Researcher: The target is translation initiation factor 1A: MSRGHQTQEVRRVRTPRRGEIPGVVEQIMGHGKLKVRCADGHIRLGRIPGKMKKRIWIREGDVVLVKPWEFQSEEKADIVWRYTRTESNWLERKGYLKL

The starting nanobody is: EVQLVESGGGVVQPGGSLRLSCAASGFTDNNHPMYWYRQAAGIERELIASILIKGVTYYVDSVKGRFTISRDNSENTMYLQMNSLRAEDTGLYYCARYQPPPPGAPFRPGKISLYWGQGTLVTVSS

This is the structural model for those sequences.
Amino acid sequence: MSRGHQTQEVRRVRTPRRGEIPGVVEQIMGHGKLKVRCADGHIRLGRIPGKMKKRIWIREGDVVLVKPWEFQSEEKADIVWRYTRTESNWLERKGYLKL
Amino acid sequence: EVQLVESGGGVVQPGGSLRLSCAASGFTDNNHPMYWYRQAAGIERELIASILIKGVTYYVDSVKGRFTISRDNSENTMYLQMNSLRAEDTGLYYCARYQPPPPGAPFRPGKISLYWGQGTLVTVSS
Repeated sequence: MSRGHQTQEVRRVRTPRRGEIPGVVEQIMGHGKLKVRCADGHIRLGRIPGKMKKRIWIREGDVVLVKPWEFQSEEKADIVWRYTRTESNWLERKGYLKL
Repeated sequence: EVQLVESGGGVVQPGGSLRLSCAASGFTDNNHPMYWYRQAAGIERELIASILIKGVTYYVDSVKGRFTISRDNSENTMYLQMNSLRAEDTGLYYCARYQPPPPGAPFRPGKISLYWGQGTLVTVSS
């Protein structure tokens, strides 16, 4: 869809799947680890998967989706998605994740 | 001194609506996540909705689709629009805001520390 005042399409924005929780990256910890403030009221140590680490830069302030580990689920999670700045600015304006 | 003050609670019939407000004051750093919790009798407080920086929202399943969290940063006020209220929504509703750890504190994953309001009572009765 084109931009402008016609029905404007932003790229489809990934929505949380079952078990996924949105969060904001508070700090880069090094060695593929992040301090993530999660929307469910936990701060977790987030692990960036190797495939993602090679392809995507994650910065402080980025909005991410995490999947808590089965063990230590309140403390640890894997990063499963990172929203671009354009996507996160759109979410801020609309106040929700797009389906 | 920091303060969170909830308002808008009351008595409503099932299927009704209420809008809660939480006025924040005394904070020097206003760009932090805020939350609504509720507490039914005999149960620990439970998170029901959150709003992170950049406007990302989260809801527990029991309220998703019926409740909407929002905030107005220019007025330092957070809201909870509650629609299609049910008897099980009865409880004391608390506003909360993330309490950052002191500078230099070691990272400690787990439940976040919060500033709390005093609560506003919502009663849904037939």

Where do they meet?

Modeller: All structures and binding outcomes here are computed predictions, not measurements. Numbering is sequential along each chain, not by antibody convention. The site consists mainly of target strands and loops. Binder CDR2 covers target Pro22 to Val24, Ala39, Asp40 and Val63, reaching helical Glu92. CDR1 meets target Arg37, while CDR3 pairs backbones with target Gly41 and Ile43.

Researcher: How does binding shift with the binder mutations p.Pro33Trp/p.Ser50Leu/p.Lys54Gln/p.Gly55Tyr?

Modeller: It is predicted to shift sharply downward. Binder Pro33 rested on target Arg37, and binder Ser50 hydrogen-bonded to target Ala39's backbone. Bulkier replacements may crowd the site, but no reliable pose emerges to show it.

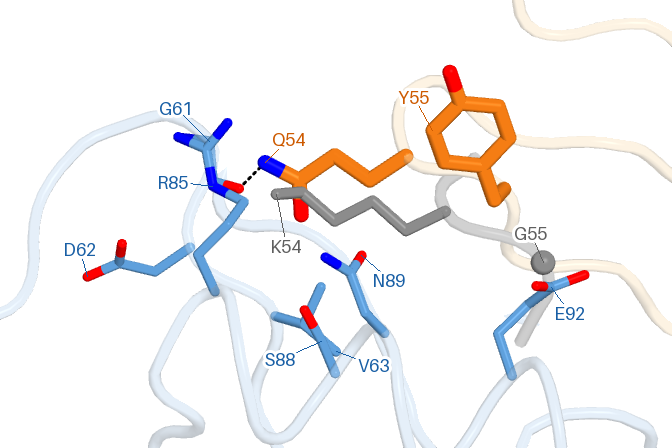
Binder p.Lys54Gln/p.Gly55Tyr near target Val63 and Glu92, with old side chains gray, new ones orange and target residues blue. Throughout, dashed lines are the polar contacts of just the one model drawn; only those that persist from model to model count as bonds in the text.

Researcher: My colleague thinks p.His32Gln/p.Ile53Thr/p.Lys54Arg binds more poorly than the incumbent. Is that true?

Modeller: No, it is predicted to bind more strongly and becomes the incumbent. In CDR2, Arg54 keeps lysine's contact with target Val63, adding a salt bridge to Glu92 and hydrogen bonds to Ser88, Asn89 and Gly61's backbone. That network plausibly outweighs repulsion from target Arg85. Binder Thr53 loosens contact with target Val24, and position 32 still has no steady partner.

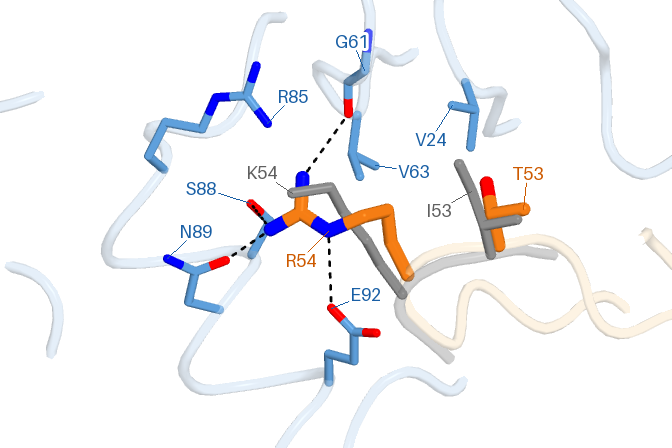
Binder p.Lys54Arg/p.Ile53Thr with target Val24, Ser88, Asn89 and Glu92.

Researcher: Does p.Thr53Tyr/p.Pro109Asn weaken or strengthen binding?

Modeller: It greatly weakens predicted binding, leaving no dependable pose. Binder Thr53 grazed target Val24, and CDR3's Pro109 leaned on target Glu75. Either tyrosine's bulk or the loss of proline's rigidity could be responsible.

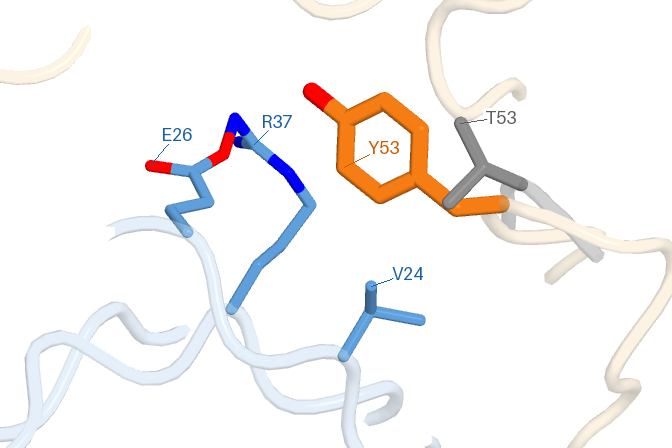
Binder p.Thr53Tyr overlaid on the earlier pose, near target Val24, Glu26 and Arg37.

Researcher: How does binding shift, if at all, with p.Thr53Ile/p.Arg54Thr?

Modeller: Downward, in the prediction. Binder Thr54 still touches target Val63 but loses arginine's salt bridge and hydrogen bonds, probably being too short and uncharged. Binder Ile53 only brushes target Glu92, and binder Tyr98 leaves target Ile43.

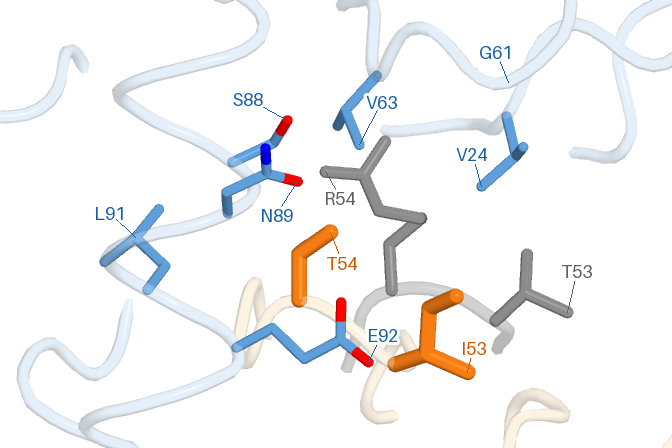
Binder p.Arg54Thr/p.Thr53Ile with target Val24, Val63 and Glu92.

Researcher: Is my colleague right that p.Leu52Arg/p.Tyr98Glu/p.Pro109Asn/p.Lys111Ser binds more poorly?

Modeller: Yes, predicted binding is far poorer, and the placement is uncertain. Binder Leu52 covered target Gly23, Val24 and Ala39, where arginine would bring positive charge near target Arg37. The CDR3 mutations also replace side chains that lay against target Arg37, His42, Ile43 and Glu75.

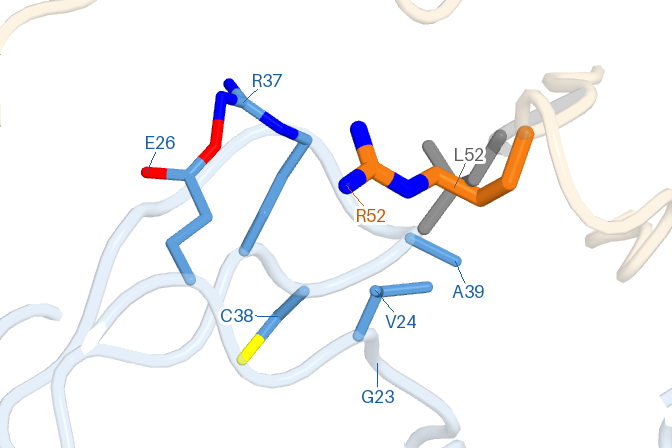
Binder p.Leu52Arg overlaid on the earlier pose, near target Val24, Arg37 and Ala39.

Researcher: Does p.Pro33Tyr/p.Leu52Phe/p.Gly110Lys strengthen or weaken binding?

Modeller: It weakens modelled binding severely, with no trustworthy pose. CDR3's Gly110 shared a backbone hydrogen bond with target Ile43, which a side chain might disturb. The new rings could also crowd target Val24 and Arg37.

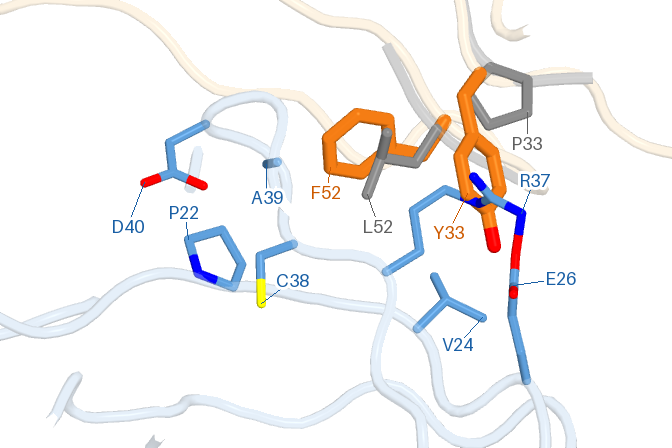
Binder p.Leu52Phe/p.Pro33Tyr overlaid on the earlier pose, near target Val24 and Arg37.

Researcher: What shift, if any, comes with p.Pro33Asn/p.Tyr35Phe/p.Phe107Met/p.Gly110Asp?

Modeller: A steep predicted fall. CDR3's Phe107 sat against target Lys35, Ile43 and Leu45, where flexible methionine may fit less snugly. Binder Gly110 is replaced too, as are CDR1 residues beside target Arg37. Without a settled pose, the cause stays open.

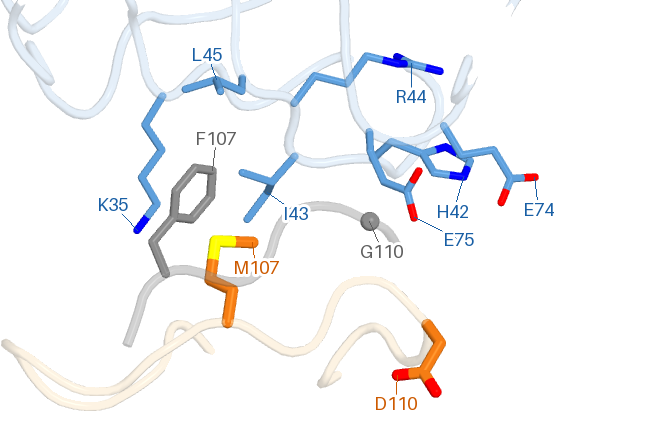
Binder p.Phe107Met/p.Gly110Asp overlaid on the earlier pose, near target Lys35, Ile43 and Leu45.

Researcher: My colleague expects poorer binding from p.Leu52Gln/p.Val56Ile. Do you agree?

Modeller: No, predicted binding is stronger, and both CDR2 mutations carry forward. Gln52 keeps leucine's contact with target Ala39 and adds a hydrogen bond to target Arg37. Ile56 covers target Pro22 and Val63 as valine did, perhaps more fully. Binder Lys64, Tyr98 and Phe107 also gain contacts with target Leu99, Glu26 and Met29, respectively. Neither mutation can be credited alone.

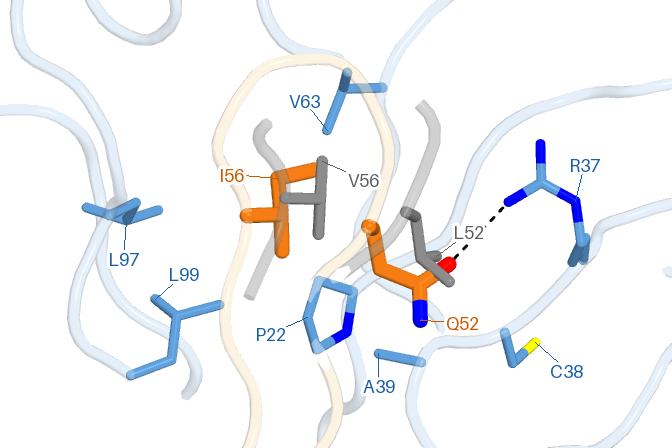
Binder p.Val56Ile/p.Leu52Gln with target Pro22, Arg37, Ala39 and Val63.

Researcher: Does p.Thr53Ser/p.Thr57Asn weaken or strengthen binding?

Modeller: Neither; predicted binding is about steady, so the incumbent stays. Binder position 53 remains marginal. Binder Thr57 touched target Tyr96 and hydrogen-bonded to Leu97's backbone, whereas Asn57 only skims target Gly95 and Tyr96. The contacts don't explain why that loss is tolerated.

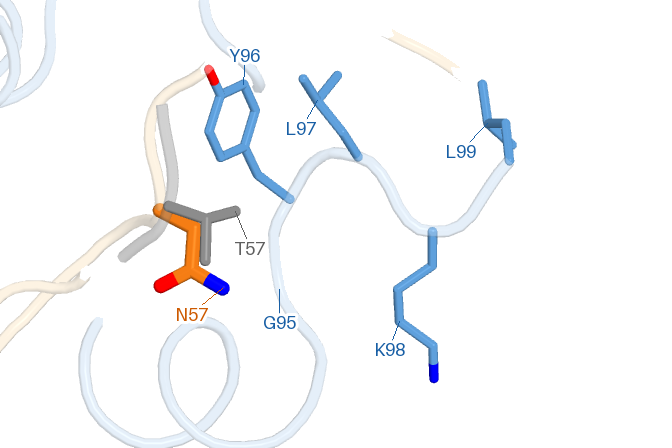
Binder p.Thr57Asn with target Gly95, Tyr96 and Leu97.

Researcher: Could you tell me how binding shifts with p.Arg54Lys/p.Gly55Asn?

Modeller: Far downward, by prediction, with no convincing pose. Binder Arg54 touched target Val63 and hydrogen-bonded to Asn89, while binder Gly55 grazed target Gly95 to Leu97. Lysine keeps the charge but lacks arginine's broad hydrogen-bonding head, though that hardly explains so large a drop.

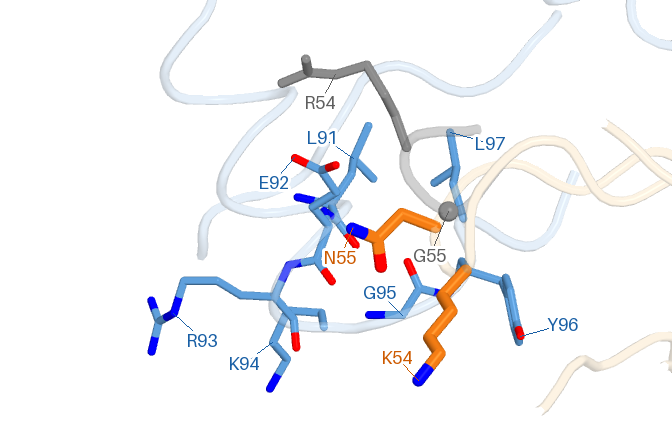
Binder p.Arg54Lys/p.Gly55Asn overlaid on the earlier pose, near target Glu92, Gly95 and Tyr96.

Researcher: Does p.Ile51Val/p.Ile56Met/p.Tyr58Asn bind more poorly, as my colleague thinks?

Modeller: Yes, much more poorly in the prediction. These CDR2 residues lay against target Tyr96, Pro22 with Val63, and Ala39 with Asp40, respectively. Smaller or more flexible side chains may erode that packing, although the new arrangement is unresolved.

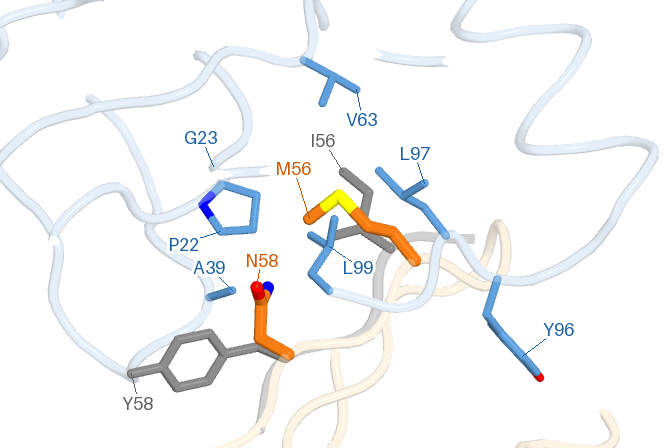
Binder p.Ile56Met/p.Tyr58Asn overlaid on the earlier pose, near target Pro22, Ala39 and Val63.

Researcher: Is binding weakened or strengthened by p.Tyr35Leu/p.Phe107Leu/p.Gly110Asn?

Modeller: It is predicted to weaken greatly, without a reliable placement. Binder Tyr35 made only glancing contacts, but Phe107 nestled among target Met29, Lys35, Ile43 and Leu45. Losing that ring, or the glycine paired with target Ile43, is a plausible cause.

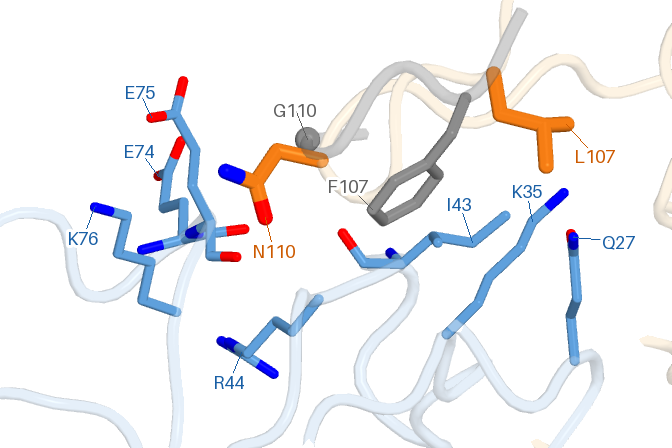
Binder p.Phe107Leu/p.Gly110Asn overlaid on the earlier pose, near target Lys35 and Ile43.

Researcher: How does binding move with p.Pro33Tyr/p.Thr53Ile/p.Tyr59Val/p.Tyr98Arg?

Modeller: Computed binding moves sharply down. Binder Tyr98 hydrogen-bonded to target Glu26 and touched Ile43. Arginine there forms a salt bridge with Glu26, but loses Ile43 and approaches target Lys35 and Arg37, so repulsion may dominate. Binder Tyr33 keeps proline's contact with target Arg37, while positions 53 and 59 stay peripheral.

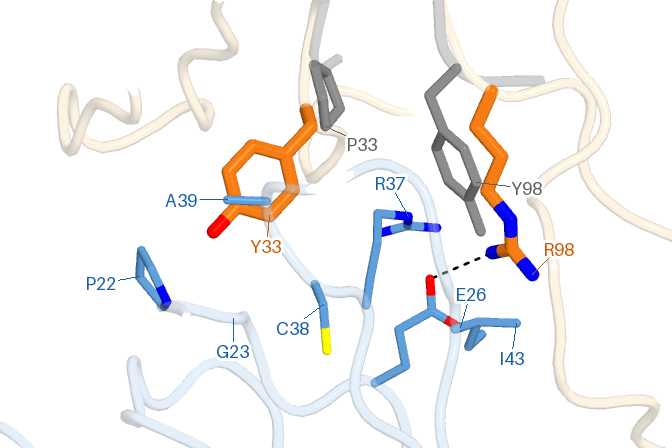
Binder p.Tyr98Arg/p.Pro33Tyr with target Glu26, Arg37 and Ile43.

Researcher: My colleague suspects p.Pro33Asp/p.Gly55Asn/p.Gln99Arg/p.Ser113Pro binds more poorly. What is your opinion?

Modeller: It is predicted to bind more strongly and becomes the incumbent. Binder Asp33 turns simple packing against target Arg37 into a salt bridge, the likeliest contributor, though it is not isolated. Binder Ile112 also gains contact with that arginine. Binder Asn55 and Pro113 scarcely reach the target, and Arg99 has no steady partner.

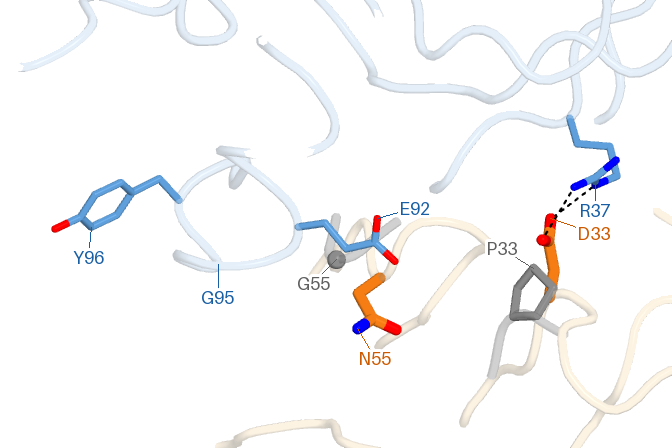
Binder p.Gly55Asn/p.Pro33Asp with target Arg37 and Glu92.

Researcher: Does p.Asp33Pro/p.Gln52Leu/p.Arg54Lys/p.Ile112Val weaken or strengthen binding?

Modeller: It weakens predicted binding. Target Arg37 loses its salt bridge, backbone hydrogen bond and packing from binder positions 33, 52 and 112, respectively. Binder Lys54 holds no steady contact where arginine engaged target Asn89 and Glu92. Those polar losses probably explain much of the decline.

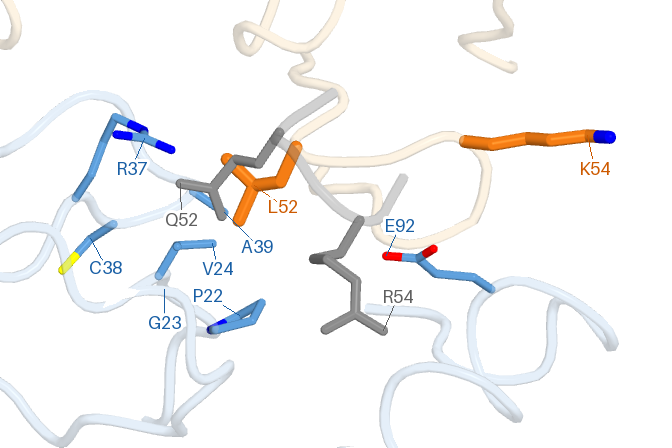
Binder p.Gln52Leu/p.Arg54Lys with target Arg37, Ala39 and Glu92.

Researcher: Which way, if either, does p.Asp33Lys/p.Pro101Asp shift binding?

Modeller: Steeply downward in the prediction, with no credible pose. Lysine replaces the acid paired with target Arg37, presumably turning attraction into repulsion. Binder Pro101 only grazed target Lys35, but may have helped shape CDR3.

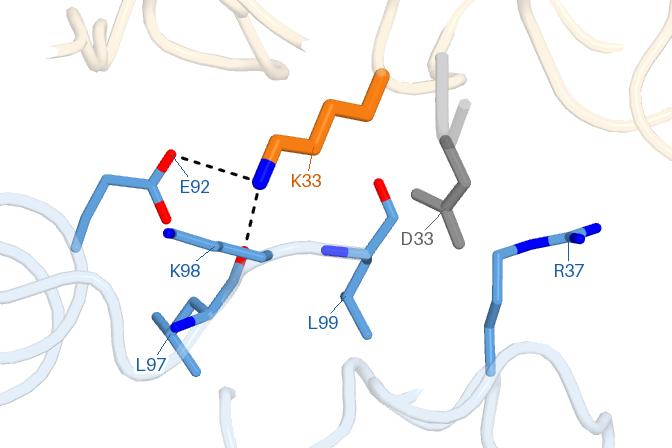
Binder p.Asp33Lys with target Arg37, Glu92 and Leu97.

Researcher: Is it true, as my colleague believes, that p.Arg54Lys/p.Tyr58Val/p.Pro109Val/p.Ile112Tyr binds more poorly?

Modeller: Yes, expected binding is far poorer, and the pose is uncertain. Binder Ile112 fitted against target Arg37, Gly41 and Ile43, where tyrosine may be too large. The side chains meeting target Glu92, Asp40 and Glu75 change too, so no single cause stands out.

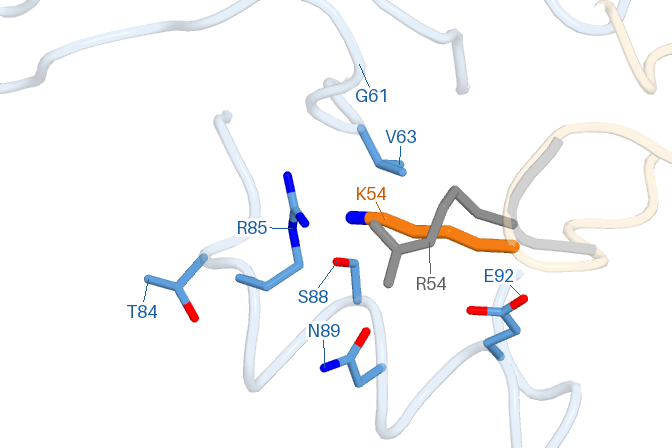
Binder p.Arg54Lys overlaid on the earlier pose, near target Val63, Asn89 and Glu92.

Researcher: Which design comes out best overall?

Modeller: The one carrying p.His32Gln/p.Pro33Asp/p.Leu52Gln/p.Ile53Thr/p.Lys54Arg/p.Gly55Asn/p.Val56Ile/p.Gln99Arg/p.Ser113Pro. It is predicted to bind far better than the start, with a confidently modelled interface: EVQLVESGGGVVQPGGSLRLSCAASGFTDNNQDMYWYRQAAGIERELIASIQTRNITYYVDSVKGRFTISRDNSENTMYLQMNSLRAEDTGLYYCARYRPPPPGAPFRPGKIPLYWGQGTLVTVSS

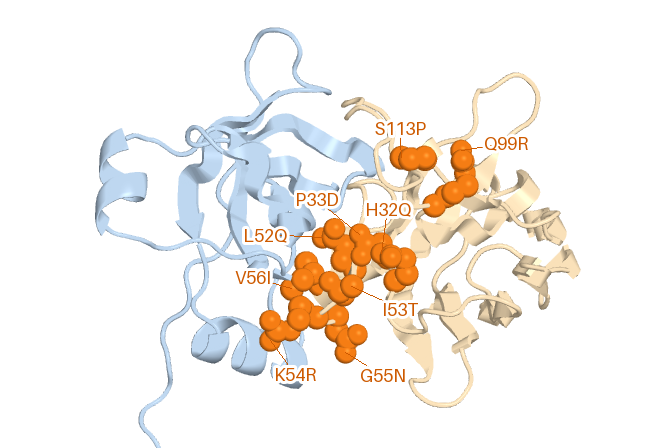
The final complex, with the target pale blue, the binder pale orange and side chains differing from the start as orange spheres.

Researcher: What does this target want from a binder?

Modeller: The predictions favor polar partners around target Arg37: an acid at binder 33 for its charge, and glutamine at 52 for its backbone. They also favor arginine at binder 54, reaching target Asn89 and Glu92, and tyrosine at binder 98, hydrogen-bonding to target Glu26 without adding positive charge.

For packing, they favor branched hydrophobic residues at binder 56 and 112, tyrosine at 58 over target Ala39 and Asp40, and phenylalanine at 107 against target Met29, Ile43 and Leu45. Binder Pro109 is retained, and Gly110 and Ile112 supply backbone bonds to target Ile43 and Gly41.

They disfavor positive charge near target Arg37, large rings at binder 33, shorter residues at 54 and side chains at 110. Every variant combines mutations, so each preference remains an inference.